# A nanobody interface with a Chlorellaceae CHCH domain-containing protein

The starting design is a 118-residue nanobody (VHH) that sits against a mostly helical surface of a CHCH domain-containing protein from Chlorellaceae. Binding has not been measured, and all structures and outcomes here are computational predictions.

Target, possibly one domain of the protein: MQTKNGRQKASEAPCSTESKISMKCLDKHNYEKEKCQQEFEAYKECKKLETQTRAQRREEALRSKR

Starting binder: QVKLEESGGGLVQAGGSLRLSCAASGSTSSLMHVGWFRQAPGKEREFVADIFFDGGLTYYADSVKGRFTIYRDNYKNTVYLQMNSLKPEDTAVYYCNAYDYLSSRSYWGQGTQVTVSS

Backbone model:
Amino acid sequence: MQTKNGRQKASEAPCSTESKISMKCLDKHNYEKEKCQQEFEAYKECKKLETQTRAQRREEALRSKR
Amino acid sequence: QVKLEESGGGLVQAGGSLRLSCAASGSTSSLMHVGWFRQAPGKEREFVADIFFDGGLTYYADSVKGRFTIYRDNYKNTVYLQMNSLKPEDTAVYYCNAYDYLSSRSYWGQGTQVTVSS
């Protein structure tokens, strides 16, 4: 769901699926955050992988420089 | 070690508008989402609105849909709550809450009073 301000950027941000799953869990449990810890941990793991992938690609680019 | 500071509360007539600000400082790079809760005297704290930083997804309590808008400044660690068409039942202390996915901690501000007179 987009905001009424209409300033939404691309909806395909990294880890947005994990964010949507976390938001739906909070909604289901009336924002009782302790009931959604698995979903928050999935988001955390997605962000860790995103950071690692960027570092690996940067390192590979530096090694393959001509 | 996130610190949240709310501002923008005050006294307003029914039908009026206010904009709340939640300024985050400290180690803010791993905040996942920031939202607003409110608590009226003698009542439990209740959810108002939330914004997730990845993708800009927003969510609202039914009681404020169409009247309140949560948004983030793209260049600041500040989240805003625009409150329009205010009603006396919106009278409460409004609290900002931020969730940090690295520490798995929530942080709360001290709150800002909103009072809507009839």

Numbering is sequential along each chain and follows no antibody scheme. In CDR1, binder Met32 rests against target Phe40 and Tyr43. In CDR2, Phe52, Leu57 and Tyr59 follow the target from Ser19 to Asp27, while Asp54 engages target Tyr43 and Lys47. Binder Asp50 and framework residues Phe37 and Phe47 meet Tyr31 in a target loop. In CDR3, Asn97 and Ser106 hydrogen-bond to target Lys33, while Tyr99, Tyr101 and the Leu102 backbone follow the target helix from Phe40 to Lys47.

Each variant is built from and compared with the reference, the best design up to that point.

## CDR3 and the Tyr43 patch of the target

The predicted effect of Tyr101Gln is strongly unfavorable for binding. Binder Tyr101 lies against target Tyr43, Lys44 and Lys47, whereas the glutamine variant cannot be placed reliably on the target. A broad ring plausibly suits this patch of aromatic surface and lysine methylene groups better than a flexible amide does. The starting design remains the reference.

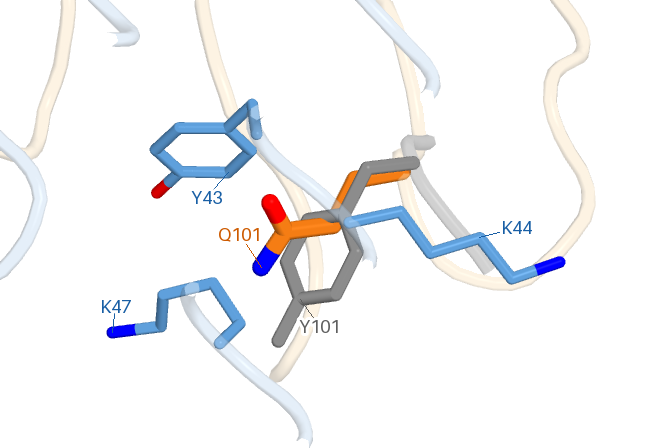
Tyr101Gln overlaid on the earlier pose, with the old side chain in gray, the new one in orange and target Tyr43, Lys44 and Lys47 in blue. Dashes in these pictures mark polar contacts in a single prediction; the text goes by what most predictions agree on, which may be fewer bonds.

## The CDR2 face and the surroundings of target Lys33

Leu57Ile+Ser106Gln probably leaves the binder holding the target more tightly, according to the prediction. Ile57 keeps the contact with target Lys20 and adds Ser16. Gln106 lies against target Lys33, where serine makes a hydrogen bond. Better surface fit may outweigh the lost bond, but neither swap can be credited separately. Both are carried forward.

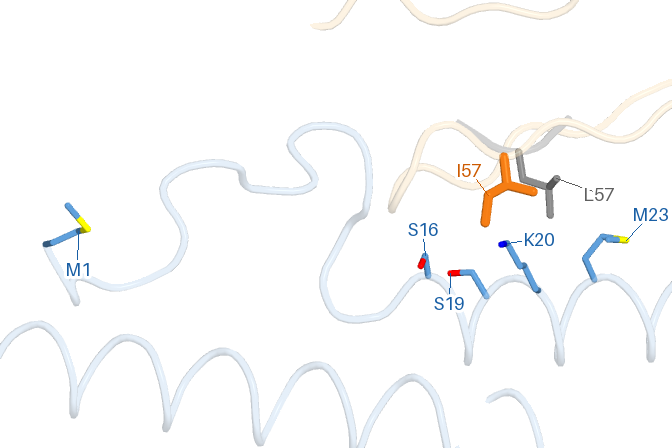
Leu57Ile beside target Ser16, Ser19, Lys20 and Met23.

Within the binder, His33Met+Tyr59His increases predicted affinity. Binder His33 only grazes target Leu26, Lys33 and Phe40, whereas methionine settles against them. His59 keeps target Met23 and trades Asp27, including a hydrogen bond, for Tyr31. Binder Ile57 also gains target Met23, and binder Asp50 loses its hold on target Tyr31. Filling a largely nonpolar hollow could explain the gain, although the swaps are not separated. Both join the reference.

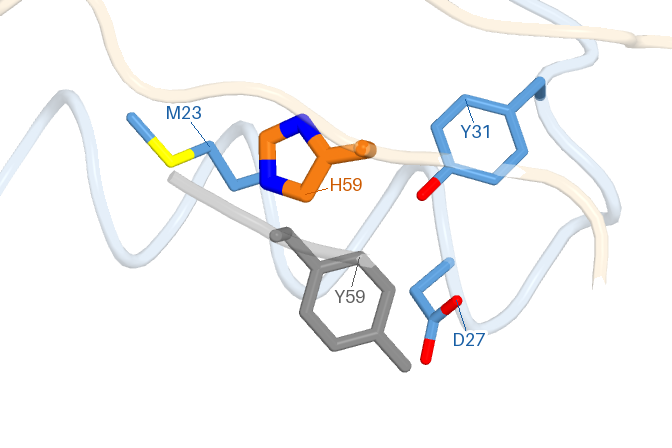
Tyr59His with target Met23, Asp27 and Tyr31.

With Tyr99Trp, the modelled association seems to deteriorate sharply. In the reference, Tyr99 touches target Lys33 and Phe40 and hydrogen-bonds to Gln37. Tryptophan touches the same residues without making that bond. The missing hydroxyl, the bulkier ring or both may be responsible, and Tyr99 stays.

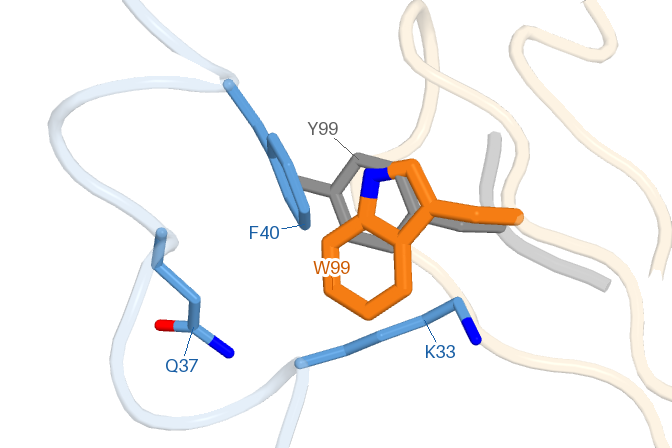
Tyr99Trp among target Lys33, Gln37 and Phe40.

Phe52Leu+Asn97Leu versus the reference gives the reference a large advantage in predicted binding. Binder Phe52 covers target Met23 and Leu26, and Asn97 hydrogen-bonds to target Lys33. The variant has no dependable placement and is dropped. Leucine offers less surface than phenylalanine and its side chain cannot accept a hydrogen bond, so either swap could account for the loss.

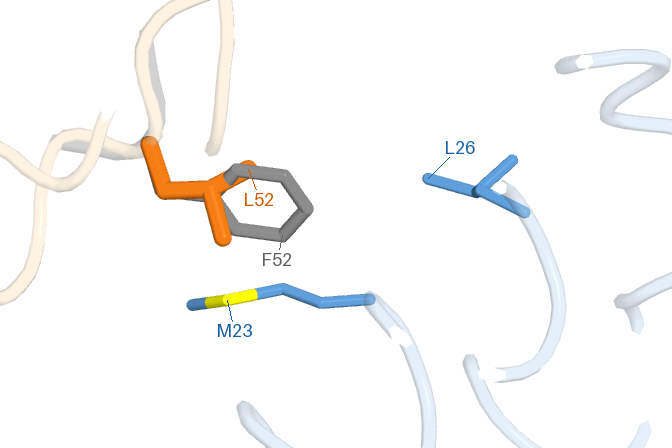
Phe52Leu overlaid on the earlier pose, with target Met23 and Leu26.

The computed outcome of Tyr99Met is a greatly destabilized complex. The swap removes the ring that meets target Lys33 and Phe40 and the hydroxyl that reaches Gln37, and the variant's position on the target is uncertain. Together with the tryptophan result, this suggests that hydrophobic bulk cannot replace the shape and polar tip of tyrosine, which is retained.

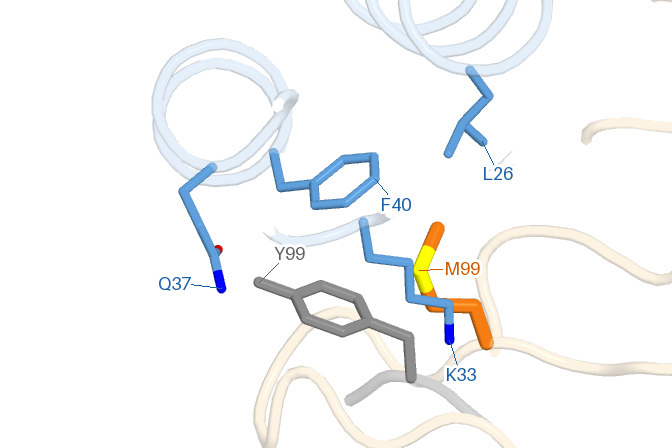
Tyr99Met with target Leu26, Lys33, Gln37 and Phe40.

For Met32Leu+Asn97Asp, the predicted effect on binding is strongly unfavorable. In the reference, Met32 contacts target Phe40 and Tyr43, and Asn97 bonds to target Lys33. No trustworthy arrangement emerges for the variant, which is set aside. Aspartate could in principle pair with the lysine, but burying a charge is costly, and branched leucine may fit poorly where flexible methionine lies.

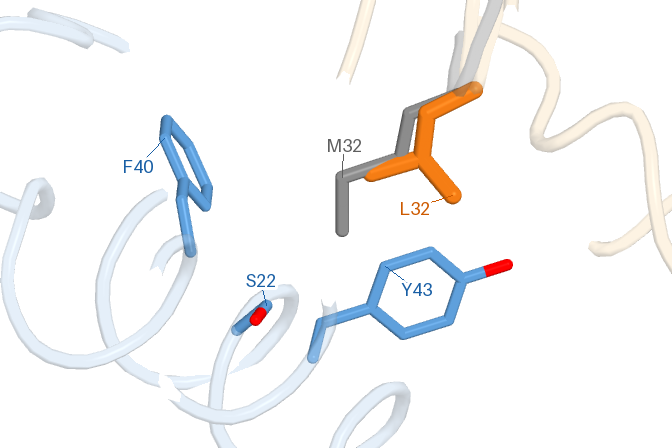
Met32Leu overlaid on the earlier pose, near target Ser22, Phe40 and Tyr43.

## Contacts along the target helices

Ser104His probably leaves the binder attached less tightly in the prediction. Histidine preserves the hydrogen bond that serine makes to target Glu41, and binder Leu102 gains contact with target Lys44. These contacts do not explain the decline. Ser104 is kept.

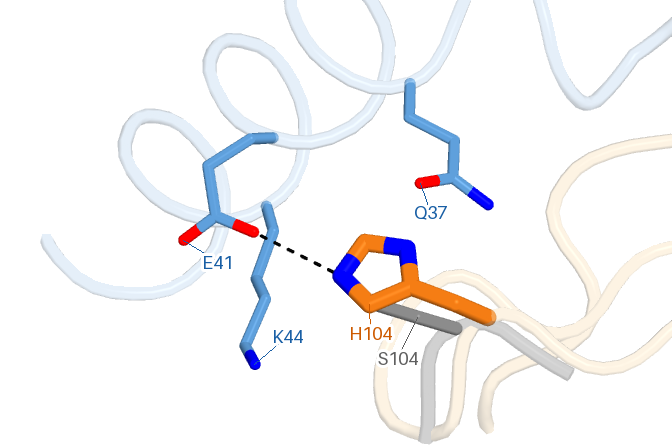
Ser104His beside target Gln37, Glu41 and Lys44.

The Phe52Trp swap increases the binder's computed affinity for the target. Phenylalanine contacts target Met23 and Leu26, and tryptophan extends this footprint to Ser19 and Ser22, although binder Met33 loses touch with target Leu26. The gain belongs to this swap alone and plausibly comes from the indole covering more of the helix. Trp52 enters the reference.

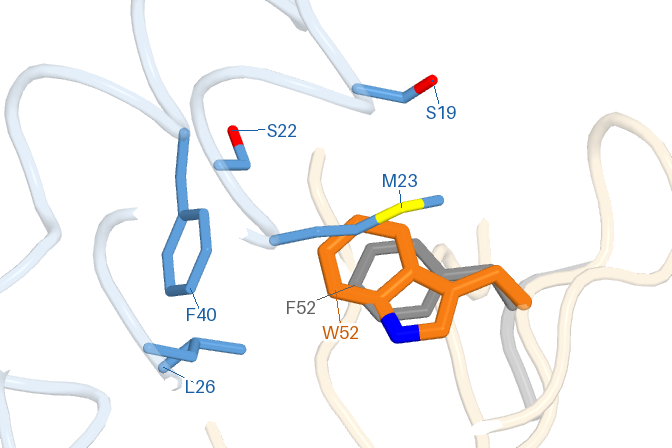
Phe52Trp with target Ser19, Ser22, Met23, Leu26 and Phe40.

With Met32Leu+Trp52Phe, the predicted association appears to weaken severely. The variant gives up the indole spanning target Ser19 to Leu26 and the methionine against target Phe40 and Tyr43, and it cannot be positioned with confidence. It differs from the previous reference, which has a defined pose, only by Leu32, suggesting that leucine is itself poorly tolerated there. Neither swap is kept.

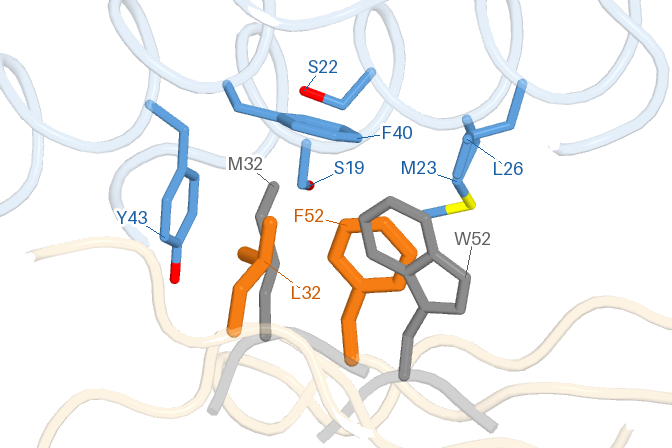
Met32Leu+Trp52Phe with target Ser19, Ser22, Met23, Leu26, Phe40 and Tyr43.

Ile57Val+Tyr101Trp versus the reference is roughly a tie in predicted binding. Valine maintains the contact of isoleucine with target Met23, and tryptophan covers target Tyr43, Lys44 and Lys47 as tyrosine does. Both positions seem to accept these related side chains, unless opposing effects cancel. The reference is unchanged.

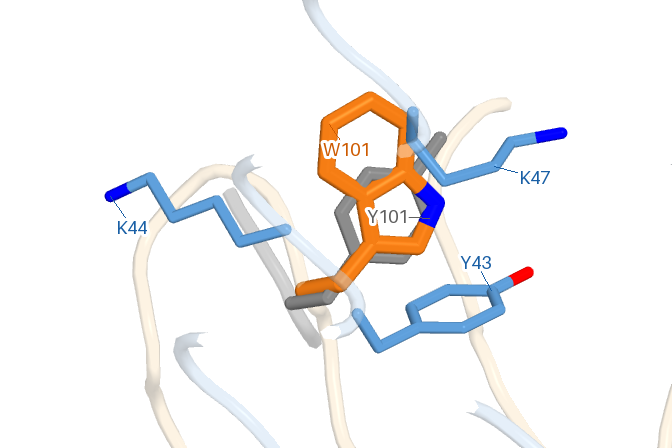
Tyr101Trp against target Tyr43, Lys44 and Lys47.

The expected outcome of Tyr101Thr+Ser104Glu is a much less stable complex. The variant lacks a credible pose, so any explanation rests on the reference. Threonine is probably too short to replace the ring against target Tyr43, Lys44 and Lys47, and glutamate may repel target Glu41, to which Ser104 hydrogen-bonds. The pair is discarded.

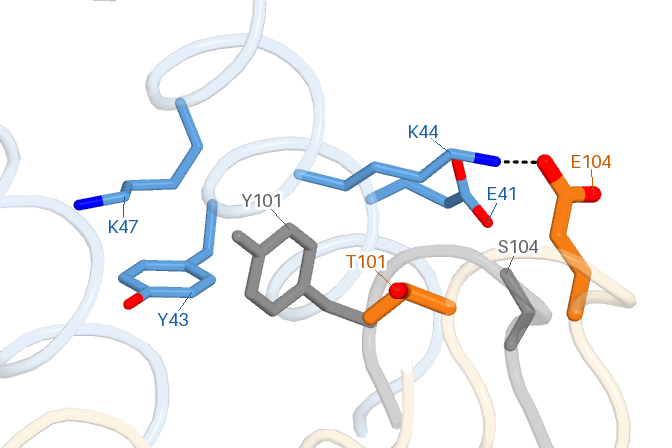
Tyr101Thr+Ser104Glu with target Glu41, Tyr43, Lys44 and Lys47.

## The surface around target Leu26

Asp50Trp has a strongly unfavorable effect on modelled binding. Asp50 now only brushes target Tyr31, whereas tryptophan presses against Met23, Leu26 and Tyr31. Binder Met33, Trp52 and Leu102 gain target Leu26, Tyr43 and Lys44, respectively, but Trp52 loses target Leu26 and binder His59 loses target Met23. The new ring may displace neighbors that already fit well. Asp50 stays.

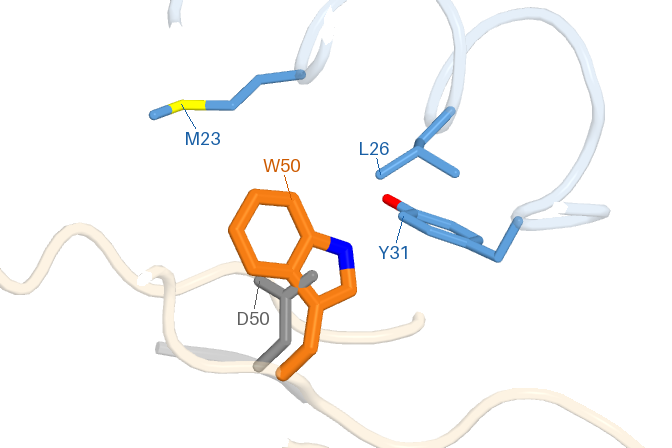
Asp50Trp beside target Met23, Leu26 and Tyr31.

Met33Asn+Tyr101Ile is predicted to leave the binder holding the target less tightly. Binder Met33 lies against target Lys33 and Phe40, whereas asparagine scarcely reaches Leu26 and Lys33. Ile101 keeps target Tyr43 and Lys44 but exchanges Lys47 for Phe40. Reduced nonpolar contact at position 33 or loss of the ring at 101 could each contribute, and neither swap is adopted.

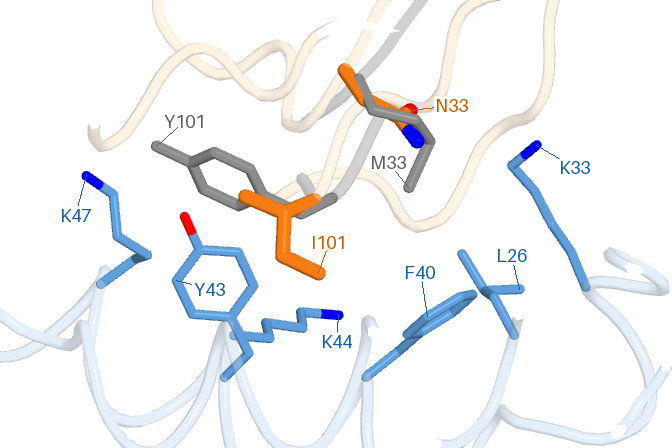
Met33Asn+Tyr101Ile with target Leu26, Lys33, Phe40, Tyr43, Lys44 and Lys47.

Within the binder, Met33Trp+Trp52His greatly decreases predicted affinity. In the reference, Met33 meets target Lys33 and Phe40, and Trp52 spans target Ser19 to Leu26, but the variant's contacts cannot be assigned reliably. Tryptophan may crowd the methionine site, while the smaller, more polar histidine may cover the helix poorly. The reference stands.

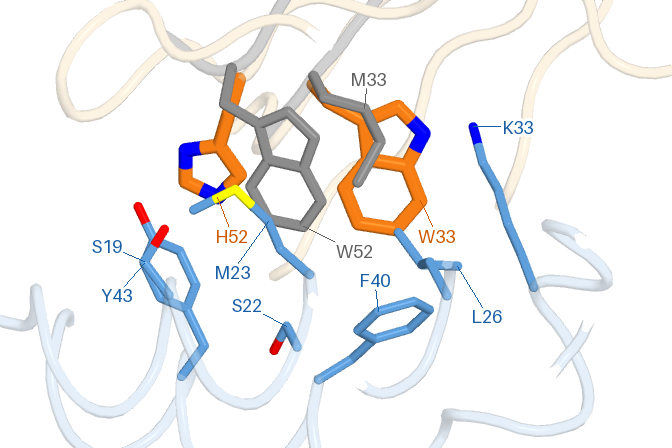
Met33Trp+Trp52His with target Ser19, Ser22, Met23, Leu26, Lys33, Phe40 and Tyr43.

## Polar contacts at target Lys33 and Tyr43

With Gln106Asp, the computed association seems to deteriorate. Aspartate keeps the contact with target Lys33 and adds a salt bridge, while binder Asp54, Ile57 and His59 gain contacts with target Cys15, Lys20 and Tyr31, respectively. However, binder Met33 loses target Lys33 and Phe40, and Ser104 loses its bond to target Glu41. The charge pair may come with a shift that costs more than it returns, and Gln106 is retained.

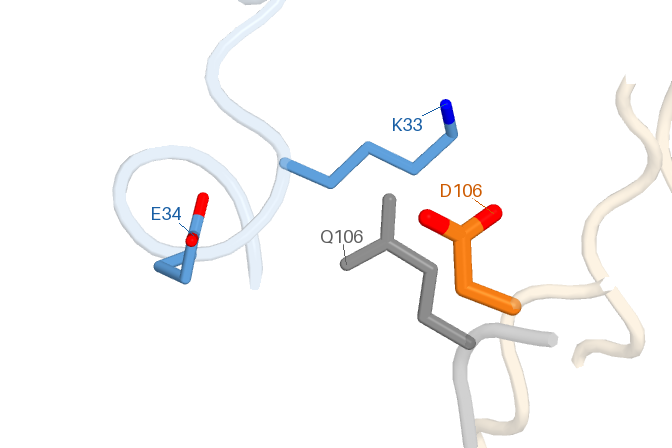
Gln106Asp near target Lys33 and Glu34.

Asp54Ala+Tyr101Phe versus the reference favors the reference by a wide margin in predicted binding. Ala54 still touches target Tyr43 but lacks the hydrogen bond of aspartate, and Phe101 keeps target Tyr43, Lys44 and Lys47. Binder His59 gains target Asp27 and Tyr31, while Ser104 loses its bond to target Glu41. The missing hydrogen bonds are a plausible cause, although neither swap is tested alone. The variant is not carried forward.

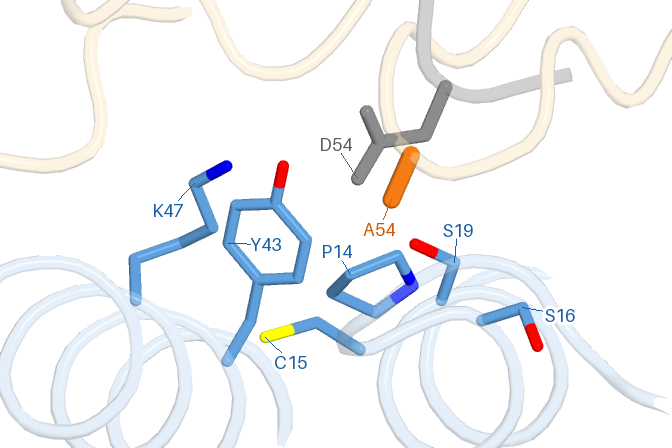
Asp54Ala with target Pro14, Cys15, Ser16, Ser19, Tyr43 and Lys47.

## The whole interface

The best design overall carries His33Met+Phe52Trp+Leu57Ile+Tyr59His+Ser106Gln. Its predicted binding is far better than that of the starting design, and its interface is modelled with moderate confidence.

Final binder: QVKLEESGGGLVQAGGSLRLSCAASGSTSSLMMVGWFRQAPGKEREFVADIWFDGGITHYADSVKGRFTIYRDNYKNTVYLQMNSLKPEDTAVYYCNAYDYLSSRQYWGQGTQVTVSS

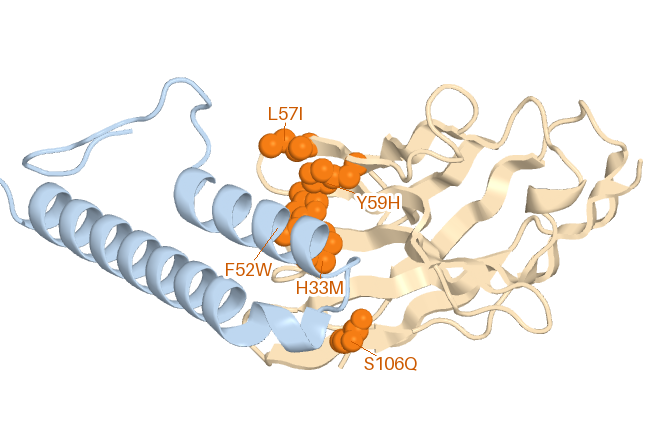
The final complex, with the target in pale blue, the binder in pale orange and side chains that differ from the start as orange spheres.

The predictions favor a binder that covers the target helices with aromatic rings and fills the space between them with flexible nonpolar side chains. They prefer Trp52 over target Ser19 to Leu26, Tyr99 against target Lys33 and Phe40, and tyrosine or perhaps tryptophan at 101 over target Tyr43, Lys44 and Lys47. Methionines at binder positions 32 and 33 meet target Phe40.

Around this core, the favored design keeps hydrogen bonds from binder Asp54, Asn97 and Ser104 to target Tyr43, Lys33 and Glu41, respectively, and its framework phenylalanines stay against target Tyr31. Binder Ile57 and His59 border target Met23, and Gln106 borders target Lys33, although these residues, like Met33, arrive only in paired swaps.

The predictions disfavor leucine at binder position 32, tryptophan at 50, tryptophan or methionine at 99, histidine at 104 and aspartate at 106, as well as every variant tried with a nonaromatic residue at 101. Added bulk or a new salt bridge appears unlikely to help when it unsettles the surrounding contacts.